Biochemist: The target is a DUF4397 domain-containing protein from Mycobacteriales, possibly a single domain of it.

Target sequence: MGLAAPAAAHTPVLLGSDDTVDALDTSPLAPIGTVSFAFYGRTSAVGDTRAVRIQLSGGEPFHAQLLIPDLAPENEVPVPQLPRLSILGPDGAVTTLDNTSRAPFFEPFTQTSYLTLADTASAAQAGTYTLVATGSAPARFVIATGDTEQFGAPLVNATAATPADVQTWYRTPPISGTG

Starting minibinder, 94 residues: MEELKRKVENFSFEKLKDRAQYLAMLFYYFPPEDRKKFEPEIEEYLRLKDDPNATEEEYRELLRKMLEAVEEFGEEKLAKNGFDKDLLIDYLKE

In silico complex, binder last:
């Protein structure tokens, strides 16, 4: 059907610097993990993380993506310097996604453009999935989850951002503070 | 905008639903003072999406109202909310 964003628009959430793998009990949690969310973050140093959680029932669709802005110079960053997404499943399994794709994606809800680095989907096991973006340098990224649009869907430890908030994030380069 | 308004008259039922959904979600997440200006359009969309008997013409009329509301809202307020008017119009036409 329609080419531009036929899937549900993703409710935006801005991640804070405390939303790391070391603070999972206070990281954002989406209790209805099939609902479409986009978690906008940045990392400041090699090994820095941002973590979010989603909850799913058994057999529900699990869908996760990692994206970066399609802006210079970020869109020319070599693969070893790109962020990576790891998925910690309810059973303790850890999967780190290959991040070598650069599929263009326009997010019409925020009118911002991205490169999709990783995309995975499966039938979920019941429980909490933890999604961890790990930075190799100062970077901006998006963790996108879910495919179902639900206005006002619940969030724990987070509140939805506005499109204007995302635009401010999008216009704030990741390397401006390294000096 | 005038080209988009003309195109709406020939959108398929599925396209009408898609574009109304997009605009309703956009309006829903505006800051409260701006969202209030679109509350009638948001409420109508939410009613139609749950109505199994909703018609193509009901969605077309809703989309017409949404576009008039966007035009009245204006380019400057769209920009303050992060939206370039021309890009929005181009997306909606596709």
């Amino acid at each position: 059907m329609g080419l531009a964003a036929p899937a549900a628009a993703h409710t935006p959430v801005l991640l804070g610097s405390d939303d790391t793998v070391d603070a999972l009990d206070t990281s954002p949690l989406a209790p209805i993990g099939t609902v479409s969310f986009a978690f906008y973050g940045r990392t400041s140093a090699v090994g820095d993380t941002r973590a979010v959680r989603i909850q799913l029932s058994g057999g529900e669709p699990f869908h996760a993506q990692l994206l970066i802005p399609d802006l210079a110079p970020e869109n020319e960053v070599p693969v070893p310097q790109l962020p990576r997404l790891s998925i910690l499943g309810p059973d303790g399994a850890v999967t780190t996604l290959d991040n070598t794709s650069r599929a263009p994606f326009f997010e019409p809800f925020t009118q911002t453009s991205y490169l999709t680095l990783a995309d995975t989907a499966s039938a979920a096991q019941a429980g909490t999935y933890t999604l961890v973006a790990t930075g190799s340098a100062p970077a901006r990224f998006v963790i996108a989850t879910g495919d179902t649009e639900q206005f006002g869907a619940p969030l724990v430890n987070a509140t939805a951002a506005t499109p204007a908030d995302v635009q401010t994030w999008y216009r704030t380069p990741p390397i401006s503070g390294t000096g | 905008m005038e080209e988009l308004k003309r195109k709406v008259e020939n959108f398929s039922f599925e396209k009408l639903k898609d574009r109304a959904q997009y605009l309703a979600m956009l309006f829903y997440y505006f800051p409260p003072e701006d969202r209030k200006k679109f509350e009638p359009e948001i409420e109508e969309y939410l009613r139609l999406k749950d109505d199994p008997n909703a018609t193509e013409e009901e969605y077309r009329e809703l989309l017409r109202k949404m576009l008039e509301a966007v035009e009245e809202f204006g380019e400057e307020k769209l920009a303050k909310n992060g939206f370039d008017k021309d890009l929005l119009i181009d997306y909606l036409k596709e």

What is the site like?

Structural biologist: Mostly loops, with some strand and helix. All structures and binding effects here are computed predictions, not experimental findings. The starting binder has no reliable placement, so its residues have no assignable contacts.

Biochemist: Tell me whether p.Leu87Val, in binder helix 6, tends to improve or spoil predicted binding.

Structural biologist: Neither, it seems. Val87 rests against target Gln111 without evident benefit. The start remains the reference, the best design so far, on which each mutant is built.

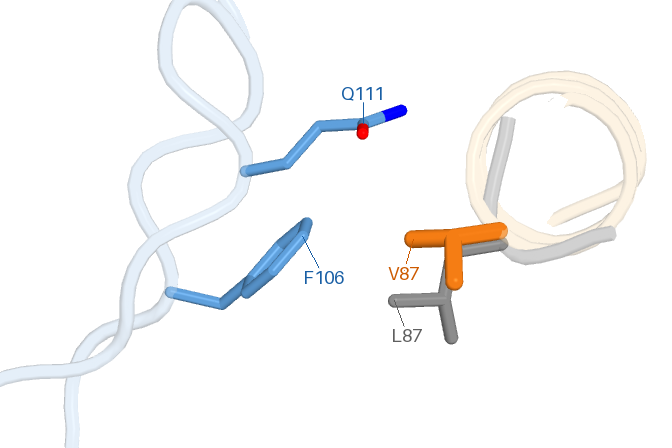
The p.Leu87Val mutation, with the old side chain gray, the new one orange, and target Phe106 and Gln111 blue. Each close-up shows one of several predicted models, with close polar atoms joined by dashes; the discussion ignores those that don't recur across predictions.

Biochemist: True or false: p.Asn81Tyr, in helix 5, leaves predicted binding about equal?

Structural biologist: True. The added aromatic ring leaves the binder's placement unresolved.

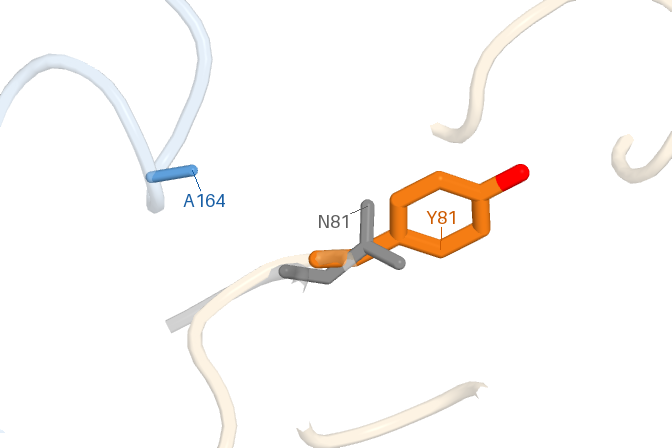
The p.Asn81Tyr mutation with target Ala164.

Biochemist: Would p.Ala24Phe/p.Lys80Ile, in helices 2 and 5, make the binder better?

Structural biologist: Probably not; the prediction looks worse. Both add hydrophobic surface, but no dependable contacts emerge to explain the decline.

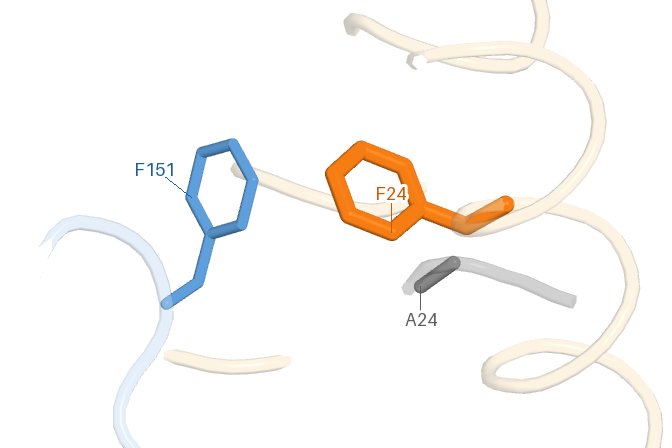
The p.Ala24Phe mutation with target Phe151.

Biochemist: Does p.Ala24Ile/p.Leu26Val/p.Asp84Glu, in helix 2 and a loop, weaken or strengthen modelled binding?

Structural biologist: It weakens it, and placement stays uncertain. Two beta-branched residues might destabilize helix 2, though neither is tested alone.

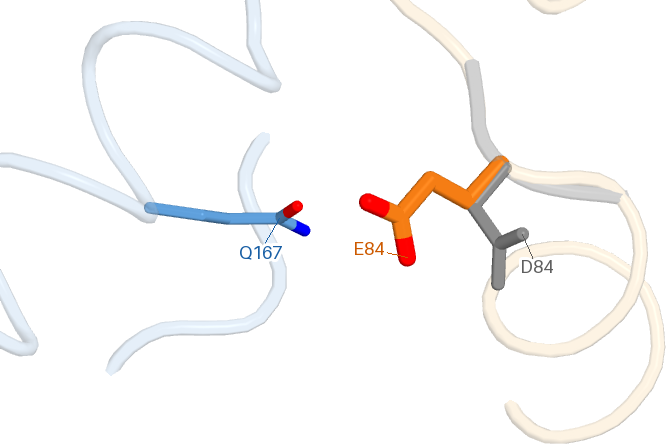
The p.Asp84Glu mutation with target Gln167, the old binder overlaid on the new pose.

Biochemist: Does p.Met25Ile/p.Asn81Val/p.Tyr91Gln, in helices 2, 5 and 6, reduce affinity?

Structural biologist: Yes, predicted affinity decreases. Without a credible complex, I cannot say which mutation is responsible.

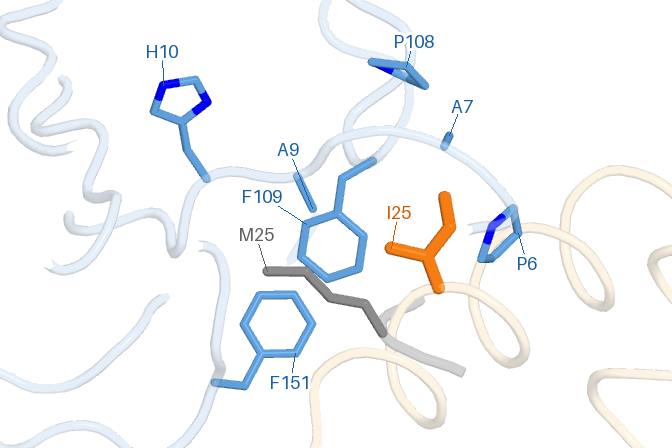
The p.Met25Ile mutation with target Ala9, Pro108, Phe109 and Phe151.

Biochemist: Does p.Lys80Val/p.Phe83His, in helix 5 and the following loop, tend to improve or spoil binding?

Structural biologist: Neither, by prediction. The binder still finds no definite position.

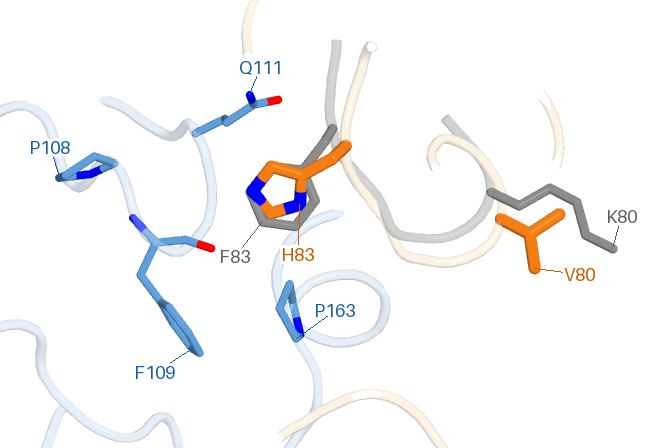
The p.Lys80Val/p.Phe83His mutations with target Pro108, Phe109, Gln111 and Pro163.

Biochemist: Claim: p.Met25Lys, in helix 2, is predicted to bind about as well as the reference. True or false?

Structural biologist: False; it is predicted to bind better and becomes the reference. Lys25 forms a salt bridge with target Glu149, hydrogen-bonds to target Thr11 and the Ala9 backbone, and lies against target Phe109 and Phe151. A long side chain with a polar tip probably suits this spot, where aromatic rings adjoin polar groups.

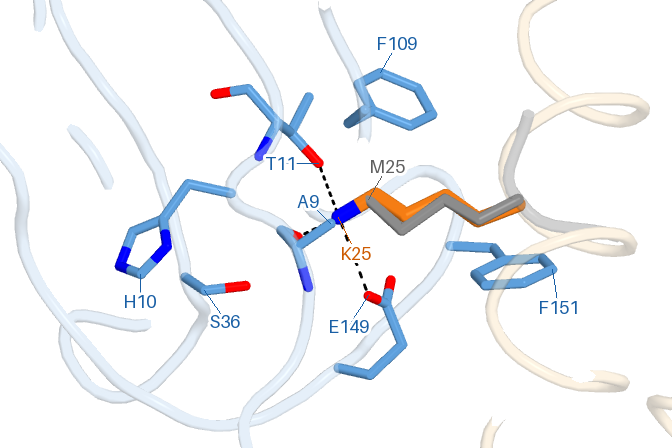
The p.Met25Lys mutation with target Ala9, Thr11, Phe109, Glu149 and Phe151.

Biochemist: Would p.Tyr28Thr/p.Phe83Ser/p.Tyr91Gly make the binder better? Tyr28 touches target Phe151 and Gly152; Phe83 meets target Phe109, Gln111 and Pro163; Tyr91 meets target Pro108.

Structural biologist: Probably not; it looks far worse in the model. The defined placement disappears, plausibly because removing three rings strips away too much packing surface.

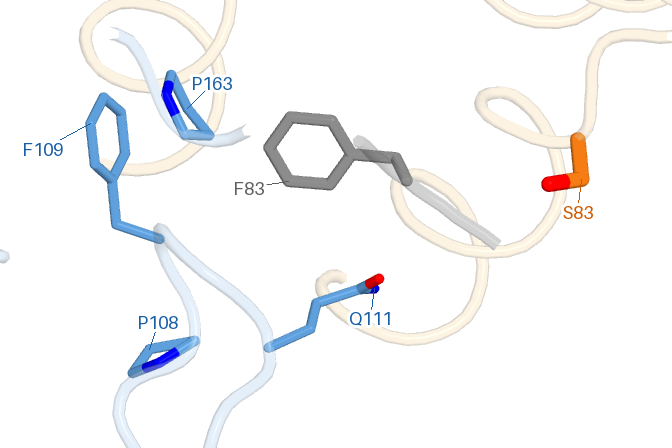
The p.Phe83Ser mutation overlaid on the earlier pose, with target Phe109, Gln111 and Pro163.

Biochemist: Does p.Leu88Lys/p.Tyr91Glu weaken or strengthen binding? In helix 6, Leu88 grazes target Gln111, while Tyr91 meets target Pro108.

Structural biologist: It weakens predicted binding. Lys88 still only grazes, Glu91 has no lasting contact, and binder Lys25 loses its salt bridge. Those losses may outweigh gains elsewhere, including a hydrogen bond from binder Gln21 to target Glu149.

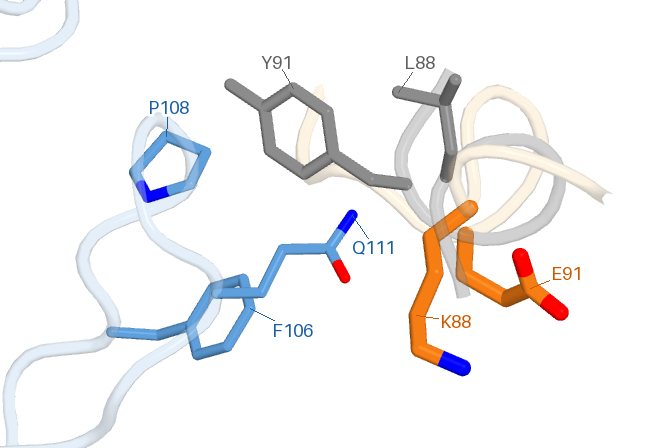
The p.Leu88Lys/p.Tyr91Glu mutations with target Phe106, Pro108 and Gln111.

Biochemist: Does p.Lys17Ile/p.Ala24Ile/p.Tyr28Asn, all in helix 2, reduce affinity? Lys17 has no stable target partner, but Ala24 and Tyr28 both touch target Phe151.

Structural biologist: Yes, predicted affinity falls sharply, and no reliable complex remains. Isoleucine may crowd target Phe151 while asparagine covers less of it than tyrosine does.

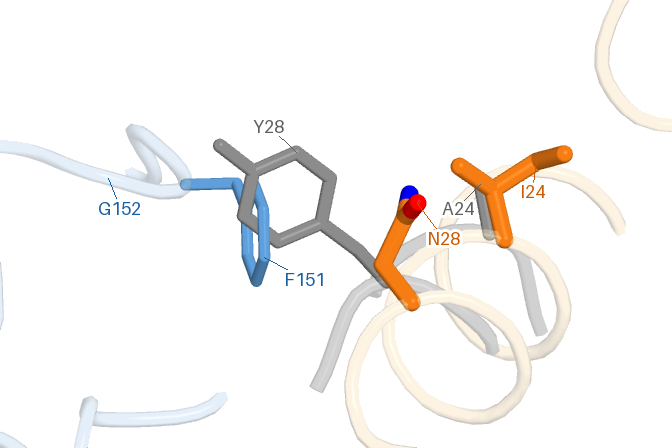
The p.Ala24Ile/p.Tyr28Asn mutations with target Phe151 and Gly152.

Biochemist: Tell me whether p.Glu14Arg/p.Ala24Leu/p.Tyr28Asp improves or spoils binding. It changes the same neighbours of target Phe151, plus binder Glu14, which lacks a persistent contact.

Structural biologist: It spoils predicted binding badly, and placement again becomes uncertain. This suggests target Phe151 prefers the binder's small alanine and broad tyrosine, although their contributions are not separated.

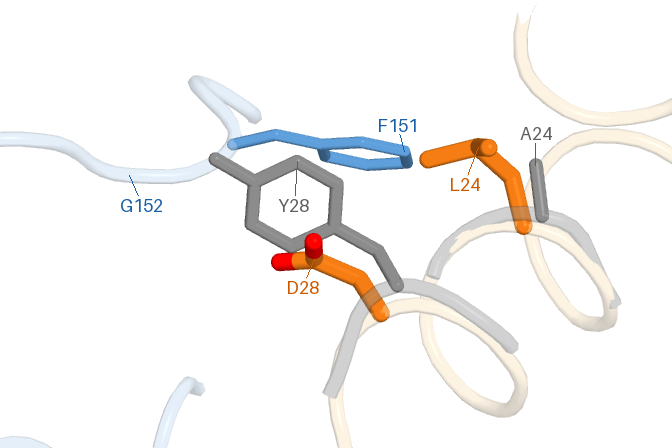
The p.Ala24Leu/p.Tyr28Asp mutations overlaid on the earlier pose, with target Phe151 and Gly152.

Biochemist: Take p.Tyr22Trp/p.Lys25Glu/p.Leu26Pro, in helix 2. Tyr22 touches target Pro108 and hydrogen-bonds to its backbone, Lys25 has its polar network, and Leu26 brushes target Phe109. Predicted binding stays about equal: true or false?

Structural biologist: False; this mutant is predicted to bind better and becomes the reference. Trp22 stays against target Pro108 without the hydrogen bond, and Pro26 settles onto target Phe109. Glu25 still touches both target Phe109 and Phe151, but loses lysine's polar bonds and approaches the like charge of target Glu149. Elsewhere, binder Gln21 hydrogen-bonds to that glutamate, while binder Tyr29 and Phe30 reach target Pro12 and Pro163, respectively. Better packing may outweigh the repulsion and proline's usual cost in a helix, but no single mutation can take the credit.

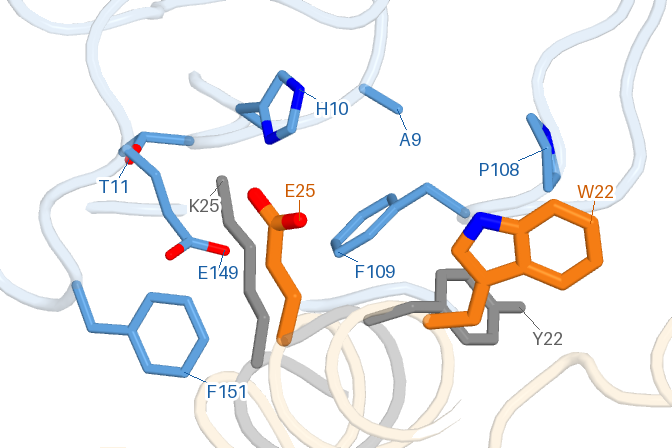
The p.Tyr22Trp/p.Lys25Glu mutations with target Pro108, Phe109, Glu149 and Phe151.

Biochemist: Would p.Tyr29Gln/p.Lys49Leu make the binder better? Tyr29, in helix 2, hydrogen-bonds to target Thr11 and the Gly152 backbone and touches target Pro12, Phe109 and Ala160. Lys49, in helix 3, forms a salt bridge with target Glu149.

Structural biologist: Probably not; the prediction is far worse, with no trustworthy placement. Losing either the ring's network or the polar partner for target Glu149 could contribute.

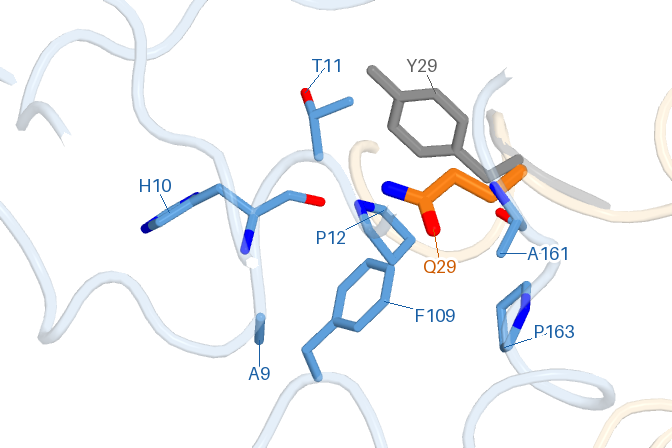
The p.Tyr29Gln mutation overlaid on the earlier pose, with target Thr11, Pro12 and Phe109.

Biochemist: Does p.Tyr29Arg alone, replacing that same ring, weaken or strengthen binding?

Structural biologist: It greatly weakens predicted binding, and the binder loses its defined position. This isolates Tyr29. Arginine can donate hydrogen bonds, but apparently cannot replace a rigid ring that packs while positioning a hydroxyl.

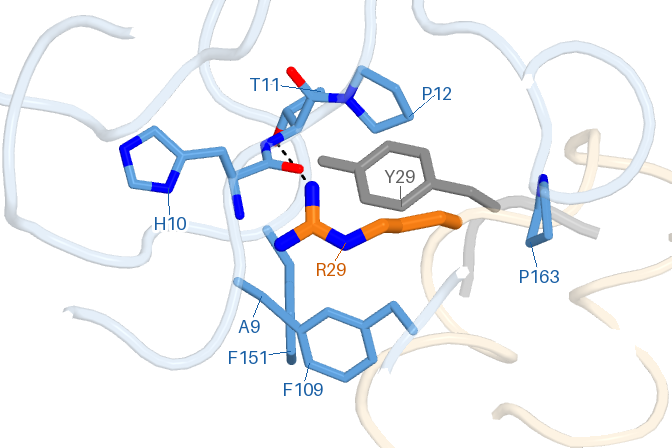
The p.Tyr29Arg mutation with target Thr11, Pro12, Phe109 and Phe151.

Biochemist: Does p.Asp18Glu/p.Lys49His reduce affinity? Asp18, in helix 2, has no regular target contact, while Lys49 pairs with target Glu149.

Structural biologist: No, predicted affinity increases, making this the reference. Glu18 remains unengaged, His49 lies against target Glu149 without a salt bridge, and binder Tyr29 loses contact with target Pro12. The bridge seems dispensable, but these contacts do not explain the gain.

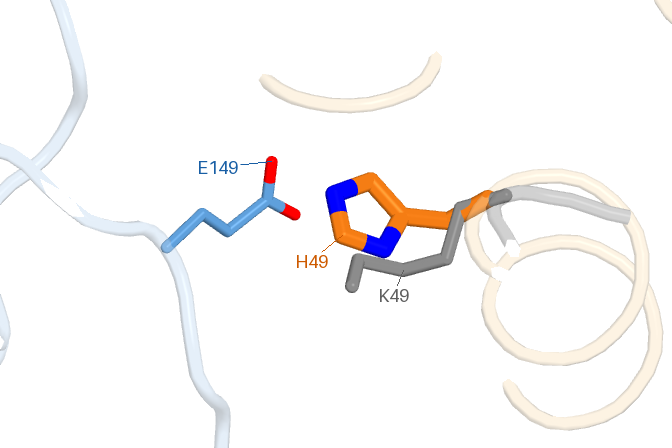
The p.Lys49His mutation with target Glu149.

Biochemist: Does p.Phe83Ile tend to improve or spoil binding? That loop phenylalanine now touches target Gln111 and Pro163.

Structural biologist: Neither, in the model, so the reference stays. Ile83 keeps only target Gln111, and binder Gly82 loses its backbone hydrogen bond to target Gln167. New contacts may compensate: binder Asp84 and Leu87 engage target Gln111, and binder Tyr91 hydrogen-bonds to the target's Pro108 backbone.

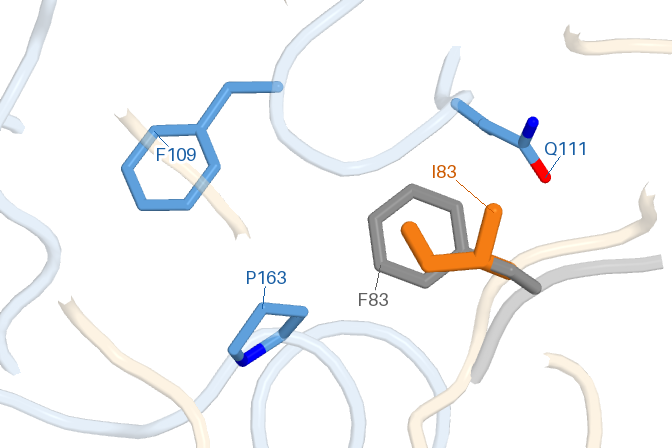
The p.Phe83Ile mutation with target Phe109, Gln111 and Pro163.

Biochemist: Consider p.Tyr29Asn/p.Tyr91Thr. Tyr29 has its hydrogen bonds and ring packing, while Tyr91 now touches target Phe106 and Gln111. Predicted binding stays about equal: true or false?

Structural biologist: False; it is predicted to be far worse. Asn29 only skims the target, and Thr91 retains just target Phe106. Asparagine is probably too short to replace Tyr29, consistent with the other losses there, though Thr91 may contribute.

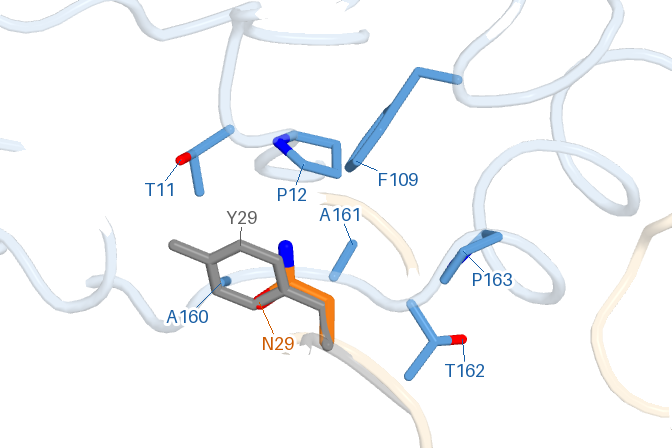
The p.Tyr29Asn mutation with target Thr11, Phe109, Ala160 and Pro163.

Biochemist: Which design is best overall?

Structural biologist: The one carrying p.Asp18Glu/p.Tyr22Trp/p.Met25Glu/p.Leu26Pro/p.Lys49His. It is predicted to bind far better than the start, with a confidently modelled interface.

Its sequence: MEELKRKVENFSFEKLKERAQWLAEPFYYFPPEDRKKFEPEIEEYLRLHDDPNATEEEYRELLRKMLEAVEEFGEEKLAKNGFDKDLLIDYLKE

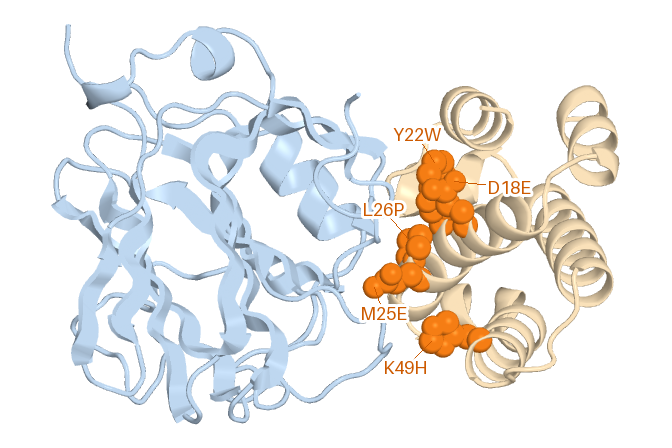
The final complex, target pale blue and binder pale orange, with side chains that differ from the start as orange spheres.

Biochemist: What does this target want from a binder?

Structural biologist: The predictions favor an aromatic face on helix 2. Tyr29 has the clearest support, combining packing on target Phe109 with hydrogen bonds to target Thr11 and Gly152. Small Ala24 and aromatic Tyr28 cover target Phe151, helped by Tyr45 and Leu46 from binder helix 3. Trp22, Glu25 and Pro26 are favored as a set, and position 25 appears to suit a long, polar-tipped side chain, with either charge possible in the right context.

Binder Gln21, Tyr45 and His49 meet target Glu149 without needing a salt bridge. Binder position 83 accepts phenylalanine or isoleucine, and Tyr91 seems worth keeping, although it never changes alone. Above all, the predictions argue against replacing Tyr29, removing several interface rings together, or enlarging Ala24 while making position 28 small and polar.